# A helical minibinder against a bacterial glyoxalase-family protein

The starting design was an 83-residue minibinder that laid two helices across the strands of its target, a bacterial glyoxalase/fosfomycin resistance/dioxygenase domain-containing protein.

Target: MNTEPNIKQAVPFFMIADMISSLAFYIDQVGFELKMKWVPAGRIEWCWLQFGHASIMLQEHMKTGEYTEHKKGLGVCVCFMCNDAVALYHTFRSKGLAVNEPVVENGLWVIKLTDPDGYNLLFESETDVSEETKYSDWIAAGK

Starting binder: MMTKRELLQWALDEGLTFNQIFDLFYDRIEEEIRELDEEYGLSDDEQAELLSDAMAAVLPTIAFAYREAHGGDDFDYNDDDDR

Modelled complex:
Amino acid sequence: MNTEPNIKQAVPFFMIADMISSLAFYIDQVGFELKMKWVPAGRIEWCWLQFGHASIMLQEHMKTGEYTEHKKGLGVCVCFMCNDAVALYHTFRSKGLAVNEPVVENGLWVIKLTDPDGYNLLFESETDVSEETKYSDWIAAGK
Amino acid sequence: MMTKRELLQWALDEGLTFNQIFDLFYDRIEEEIRELDEEYGLSDDEQAELLSDAMAAVLPTIAFAYREAHGGDDFDYNDDDDR
């Protein structure tokens, strides 16, 4: 009898409006790597991105206008559990993302990003720093 | 007629690139949509939406299977697949 879990992996699959904008965000600013792409007419229409153990897929709609006008990702947030979210914060800032400083929530440093289509992303790492501490206050205290 | 699983396994066994495999499925789906157009009279927008939705249904399966077949430590991005 095979005892491995039947579900092997979850991979968020985002329908997006503009692949160029999304790749600039996910690859150039966040740091995902392009692992696979589908290019049926000289443009990337679908791709598989990976950052460490996390993967996402993106697909640009074949139709223009209609899908680009709708808000996406309402009521959903993808949480990336990290070894060091503070290090990611510094990377995001150095790459030009307008990102708020980490704040401790529920025992985690928490960074929130919203992608070009409105999909919400959290990057979180464990900490023993007290709740609601802002990163800037923590640094000022000599931590 | 080959099932999608049989087509995928055949394509992997033949050593096709993931773009070649994606294009095989794209061609099959495009033909199915052409048959629907002949029966129901679909607009260009309707055909594009059906194609996009149908590809969204199969692309993850193909990508996952390809990655598993080539995915020891990682799989390489191949610029030749950009043709």

All structures and outcomes here were computed predictions, not measurements.

The binder's helix 2 met the target around M36, K37 and W38. Helix 3 crossed a hydrophobic surface formed by the target's F13, W46, W48 and M57 and reached its loop at H61 to K63. The binder's tail lay beside target L34 to K37. Each trial introduced mutations into the incumbent, the best binder so far, and was compared with it.

## Helix 2 and the target's tryptophans

Trial 1, F18L, ranked far higher than the start and became the incumbent. The binder's phenylalanine had rested against target M36 and K37, whereas leucine kept only M36. Elsewhere, binder D53 gained a hydrogen bond to target H61, and binder Y77 lost one to target K37. A smaller hydrophobic side chain may have let the helices settle better, though the contacts alone do not explain so large a gain.

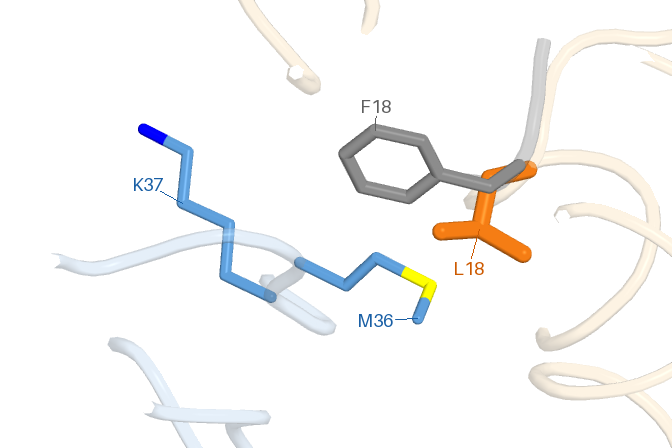
F18L beside target M36 and K37, with the old side chain gray, the new one orange and target residues blue. Each close-up shows one of several predicted models, with close polar atoms joined by dashes; the text counts only contacts that most of the models share.

In trial 2, F22S was predicted to be tolerated, with no real gain, and the incumbent stayed. Serine still touched target W38 but no longer reached W46, and binder N19 lost its hydrogen bond to the backbone of target K37. The aromatic ring apparently offered little net benefit.

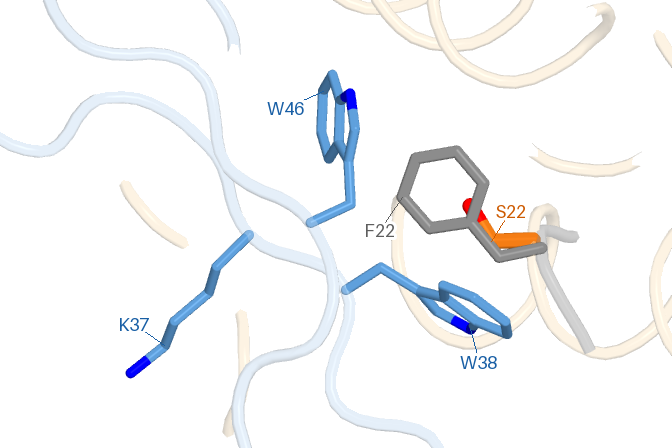
F22S near target K37, W38 and W46.

Trial 3, L18V+D23E+E49S+L59V, ranked far lower and was discarded. The binder could not be placed reliably, so its new contacts are unknown. In the incumbent, L18 had touched target M36, D23 had hydrogen-bonded to target W38, and L59 had lain against target W38 and W46. Binder E49 by then only grazed the target. Shortening both leucines may have loosened the hydrophobic fit, but no single mutation can be blamed.

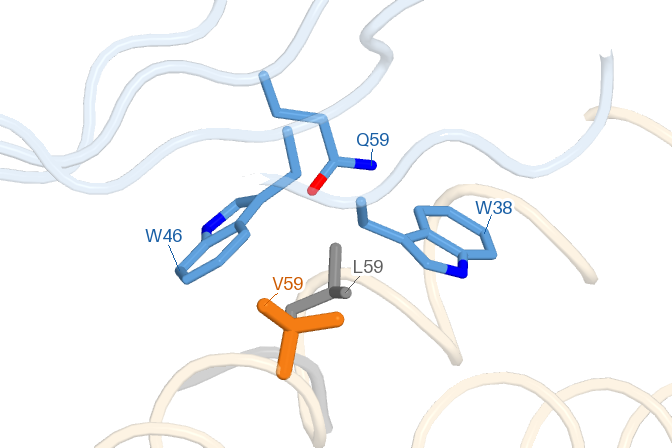
L59V with target W38, W46 and Q59.

F22M, in trial 4, was predicted to improve binding and was carried forward. Methionine contacted target W38 and W46, just as phenylalanine had. Since the partners were unchanged, the gain may have come from shape: a flexible, unbranched chain can adapt to tryptophan rings more easily than a rigid ring can.

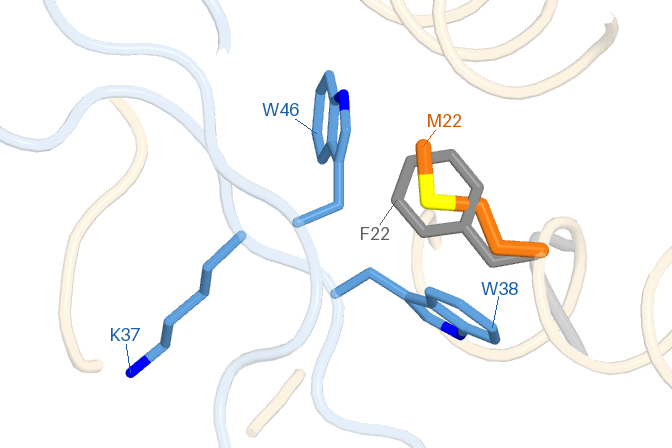
F22M beside target K37, W38 and W46.

## Helix 3 and the target's loop and short helix

Trial 5, S52D+R67K+F75H+D76N, ranked higher, and all four mutations entered the incumbent. Binder S52 had touched target H61 and made a backbone hydrogen bond to target Q59. Aspartate kept both, reached target M15 and Y67, and added hydrogen bonds to H61, Y67 and the backbone of M62. A carboxylate can accept hydrogen bonds from several directions, which suits such a site. Binder D45 also engaged target E66, and binder E49 met target Y67.

The other mutations gave up contacts. R67K lost a hydrogen bond to target Q9 and most of its contact with W48, and F75H left target M36. D76N removed both a salt bridge to target K35 and a like-charge pairing with target E33. The network around binder D52 is a plausible source of the gain, but it was not tested alone.

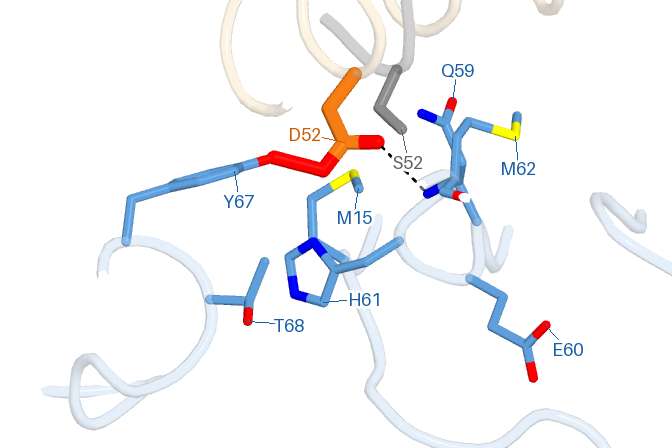
S52D among target M15, Q59, H61, M62 and Y67.

Predicted binding was essentially unchanged by E49R in trial 6, and glutamate was retained. Both side chains leaned on target Y67. Tolerance of a charge reversal suggests that this contact depended little on charge.

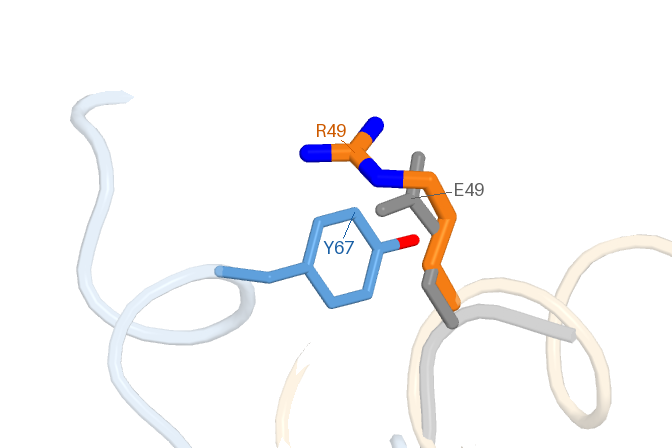
E49R next to target Y67.

## The tryptophan patch and its surroundings

Trial 7, M22F, was predicted to be damaging, so methionine stayed. The restored ring again met target W38 and W46, while binder D52 lost contact with target H61 and binder N78 gained contact with target M36. The preference seen in trial 4 thus held in the new background.

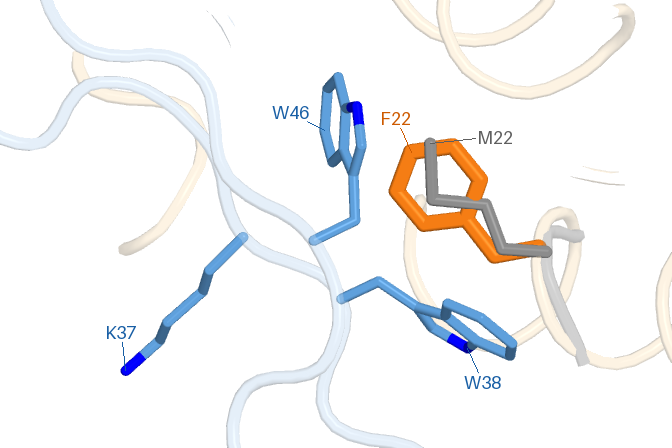
M22F with target K37, W38 and W46.

Trial 8, Y26I+E49W+L51W+M55F, ranked about level with the incumbent and was not adopted. Binder position 26 still touched target W38, and position 49 still touched target Y67. L51W kept target M62 but lost K63, while M55F kept M62 and exchanged W38 for Q59. Binder D44 gained a salt bridge to target K63, but binder D52 lost its hydrogen bonds to target Q59 and M62, and binder A56 left target F13. Gains and losses may have cancelled.

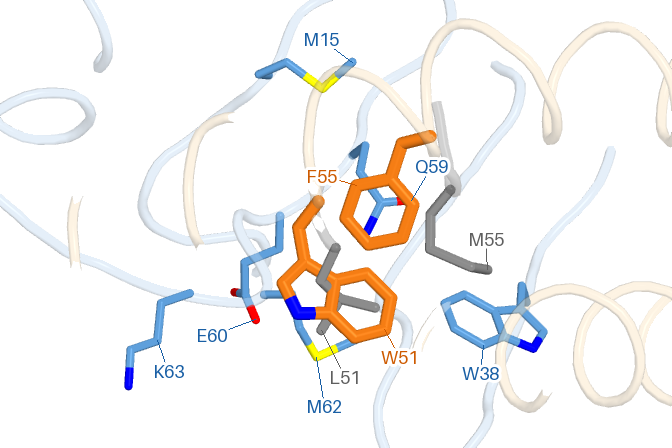
M55F and L51W near target W38, Q59, M62 and K63.

Predicted binding was much weaker in trial 9, M22F+D45I+K67Q+N78W, which was rejected. Binder D45 had hydrogen-bonded to the backbone of target E66 and Y67. Isoleucine, whose side chain cannot do this, made no lasting contact. N78W gave up a hydrogen bond to the backbone of target L34 and lay against W48 instead, and K67Q touched target M36. Binder D52 also lost contact with target M15 and Y67. M22F kept its partners but had been unfavorable alone, and the lost polar contacts probably added to its cost.

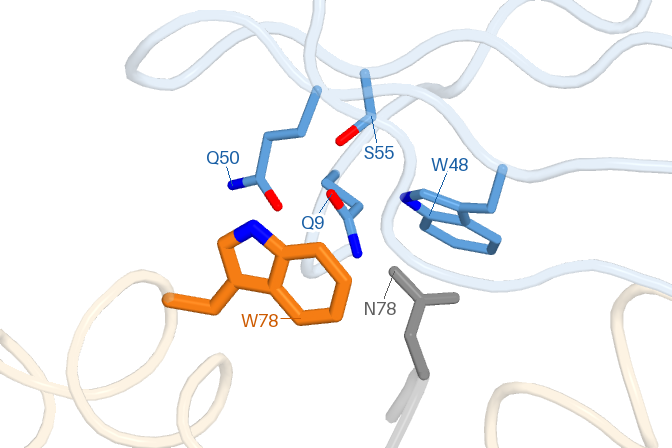
N78W near target Q9, W48, Q50 and S55, with the old binder superimposed on the new pose.

## The target's exposed backbone at K37 and V39

N19Y, in trial 10, was predicted to impair binding severely and was dropped. The binder's asparagine had hydrogen-bonded to the backbone of target K37 and V39 while resting on W38. Tyrosine bonded to and touched only V39. Binder D23 also lost its hydrogen bond to target W38, and binder D45 let go of target E66. A compact amide can both donate and accept hydrogen bonds along an exposed backbone, a geometry that tyrosine probably could not reproduce.

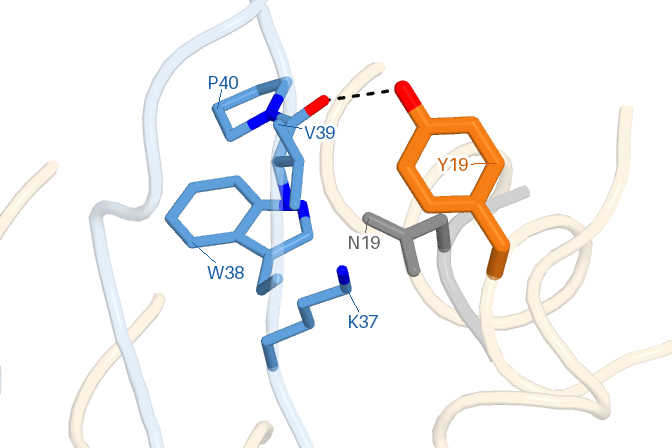
N19Y beside target K37, W38, V39 and P40.

Trial 11, N19E+E49K+A63G+N78H, ranked much lower, leaving the incumbent in place. Glutamate at binder position 19 kept target W38 and V39 but lost the bond to K37, consistent with a need for the amide. A63G nearly abolished contact with target M36 and W46, and glycine also tends to destabilize helices. N78H made no persistent contact. E49K traded target Y67 for a salt bridge with E66, while binder D45 lost its hold on that residue. The blame cannot be divided among the four mutations.

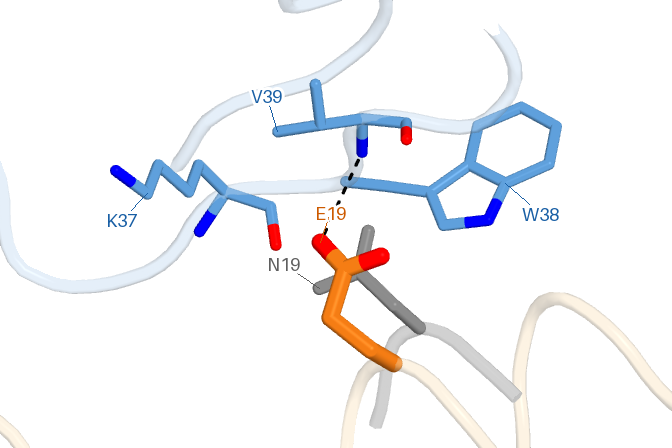
N19E with target K37, W38 and V39.

## The hydrophobic center and its flanks

In trial 12, M22W was predicted to weaken binding and was not kept. Tryptophan added target K37 to the W38 and W46 contacts. However, binder L18 lost target M36, binder A63 lost target W46, and binder D52 lost target H61. The large ring may have propped the surfaces apart.

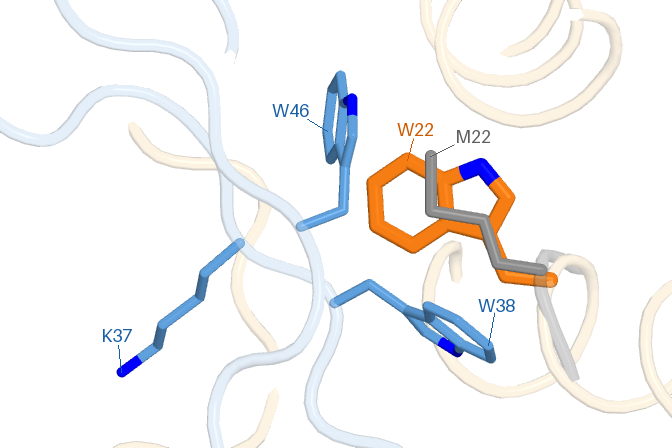
M22W against target K37, W38 and W46.

Trial 13, L59V, ranked lower, and leucine stayed. Leucine had spanned target W38 and W46, but valine reached only W46, and binder A56 lost its backbone hydrogen bond to target Q59. The extra reach of leucine seems to have mattered, which may explain part of trial 3.

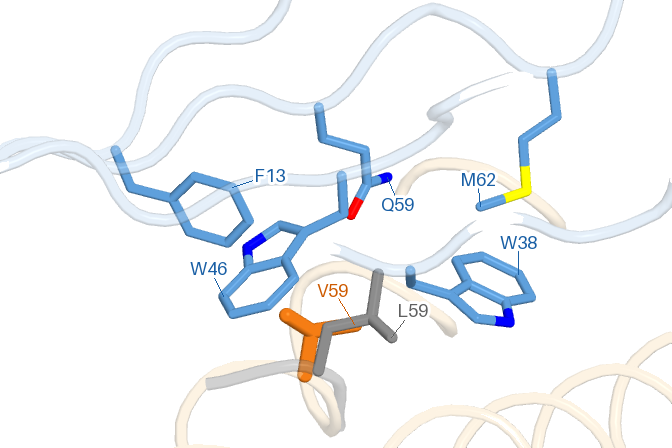
L59V among target F13, W38, W46, Q59 and M62.

The combination D52S+P60S+F64L+Y77H, in trial 14, was predicted to be highly damaging and was set aside. The binder shifted on the target. Serine at position 52 retained hydrogen bonds to target Q59 and M62 but lost M15, H61 and Y67. P60S kept target M57 but lost F13, F64L still met target W48, and Y77H left target M36. Binder D45, N78 and R83 also lost hydrogen bonds. With so much changing, the result supports the value of D52 without isolating it.

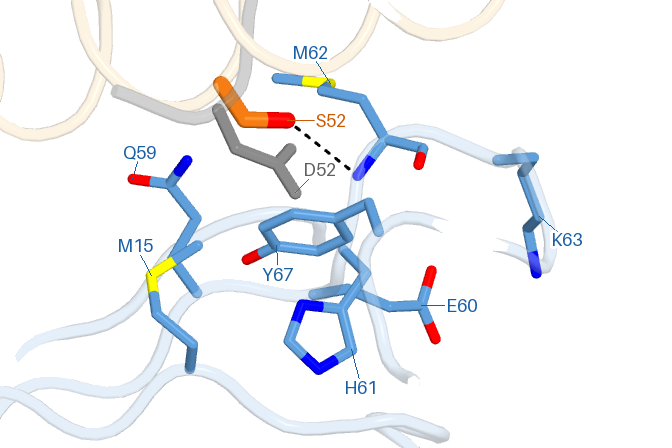
D52S near target M15, Q59, H61, M62 and Y67.

With M22K in trial 15, the design ranked far lower and was rejected. No dependable pose emerged. Lysine resembles methionine in length and flexibility, so the likely problem was burying a charge where methionine had met target W38 and W46. Small, neutral serine had been tolerated there in place of phenylalanine.

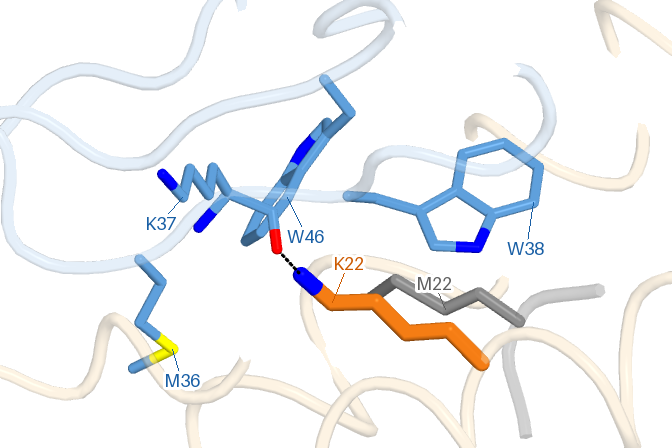
M22K near target M36, K37, W38 and W46.

## The rim of the interface

Trial 16, Y26W+A48W+P60M+R83F, gave much weaker predicted binding and was not carried forward. Both new tryptophans kept their positions' earlier contacts and added target M62. P60M, however, lost target F13, and binder D45 lost its packing against target E66. Binder R83 had hydrogen-bonded to target K37 and the backbone of V39, whereas phenylalanine found no stable partner. The added bulk evidently did not make up for the losses.

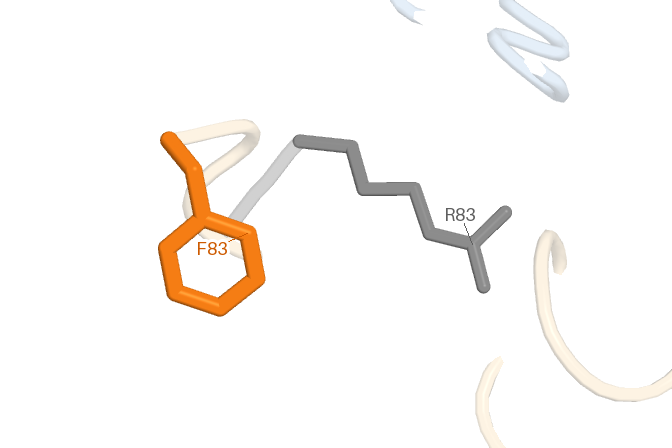
R83F, with the old binder superimposed on the new pose and no target residue close enough to draw.

In trial 17, N19F+D45L+A48W+L59Y ranked far below the incumbent and was discarded. Phenylalanine at binder position 19 touched target W38 and V39 but made no hydrogen bonds, and D45L lost its hold on target E66 and Y67. A48W exchanged target K63 and Y67 for M62, while L59Y kept both tryptophans and added target Q59. Binder D52 lost target M15 and its bond to M62. As in trial 9, hydrophobic replacements for backbone-binding side chains probably contributed to the drop.

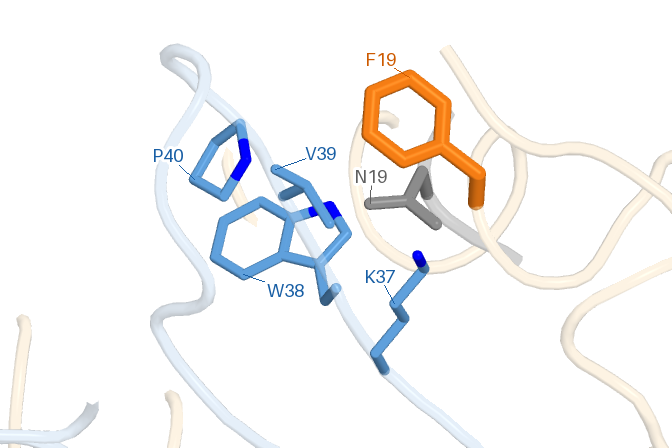
N19F beside target K37, W38, V39 and P40.

## What this target wants from a binder

The best design was the one from trial 5, carrying F18L+F22M+S52D+R67K+F75H+D76N. It ranked far higher than the start, and its interface was predicted with confidence.

Final binder: MMTKRELLQWALDEGLTLNQIMDLFYDRIEEEIRELDEEYGLSDDEQAELLDDAMAAVLPTIAFAYKEAHGGDDHNYNDDDDR

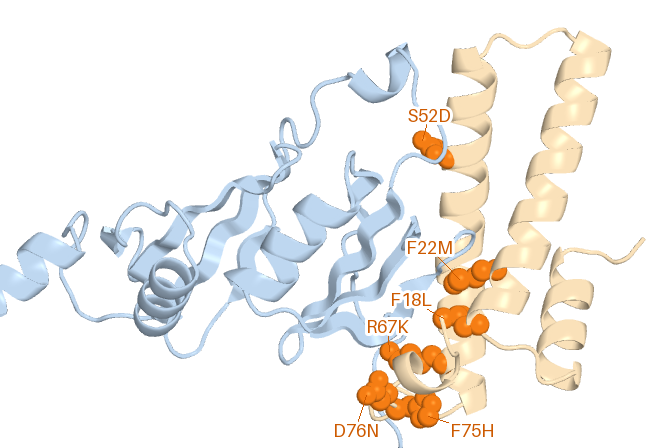
The final complex, with the target pale blue, the binder pale orange and side chains that differ from the start shown as orange spheres.

The predictions favor medium-sized, nonaromatic hydrophobic side chains against the target's M36, W38 and W46: leucine at binder position 18, methionine at 22 and leucine at 59. Single mutations support each choice. Binder P60 and A63 extended this surface, though they were changed only in combinations.

Around that center, the predictions favor short polar side chains. Binder N19 has the clearest support, bonding to the backbone of target K37 and V39. On evidence from combined mutations, binder D52 suits target H61, M62 and Y67, and binder D45 suits the backbone of target E66 and Y67. Binder position 49 accepted either charge.

The predictions argue against aromatic rings or lysine at binder position 22, shortening leucine 59 to valine, and replacing the hydrogen-bonding side chains at 19 and 45 with hydrophobic bulk.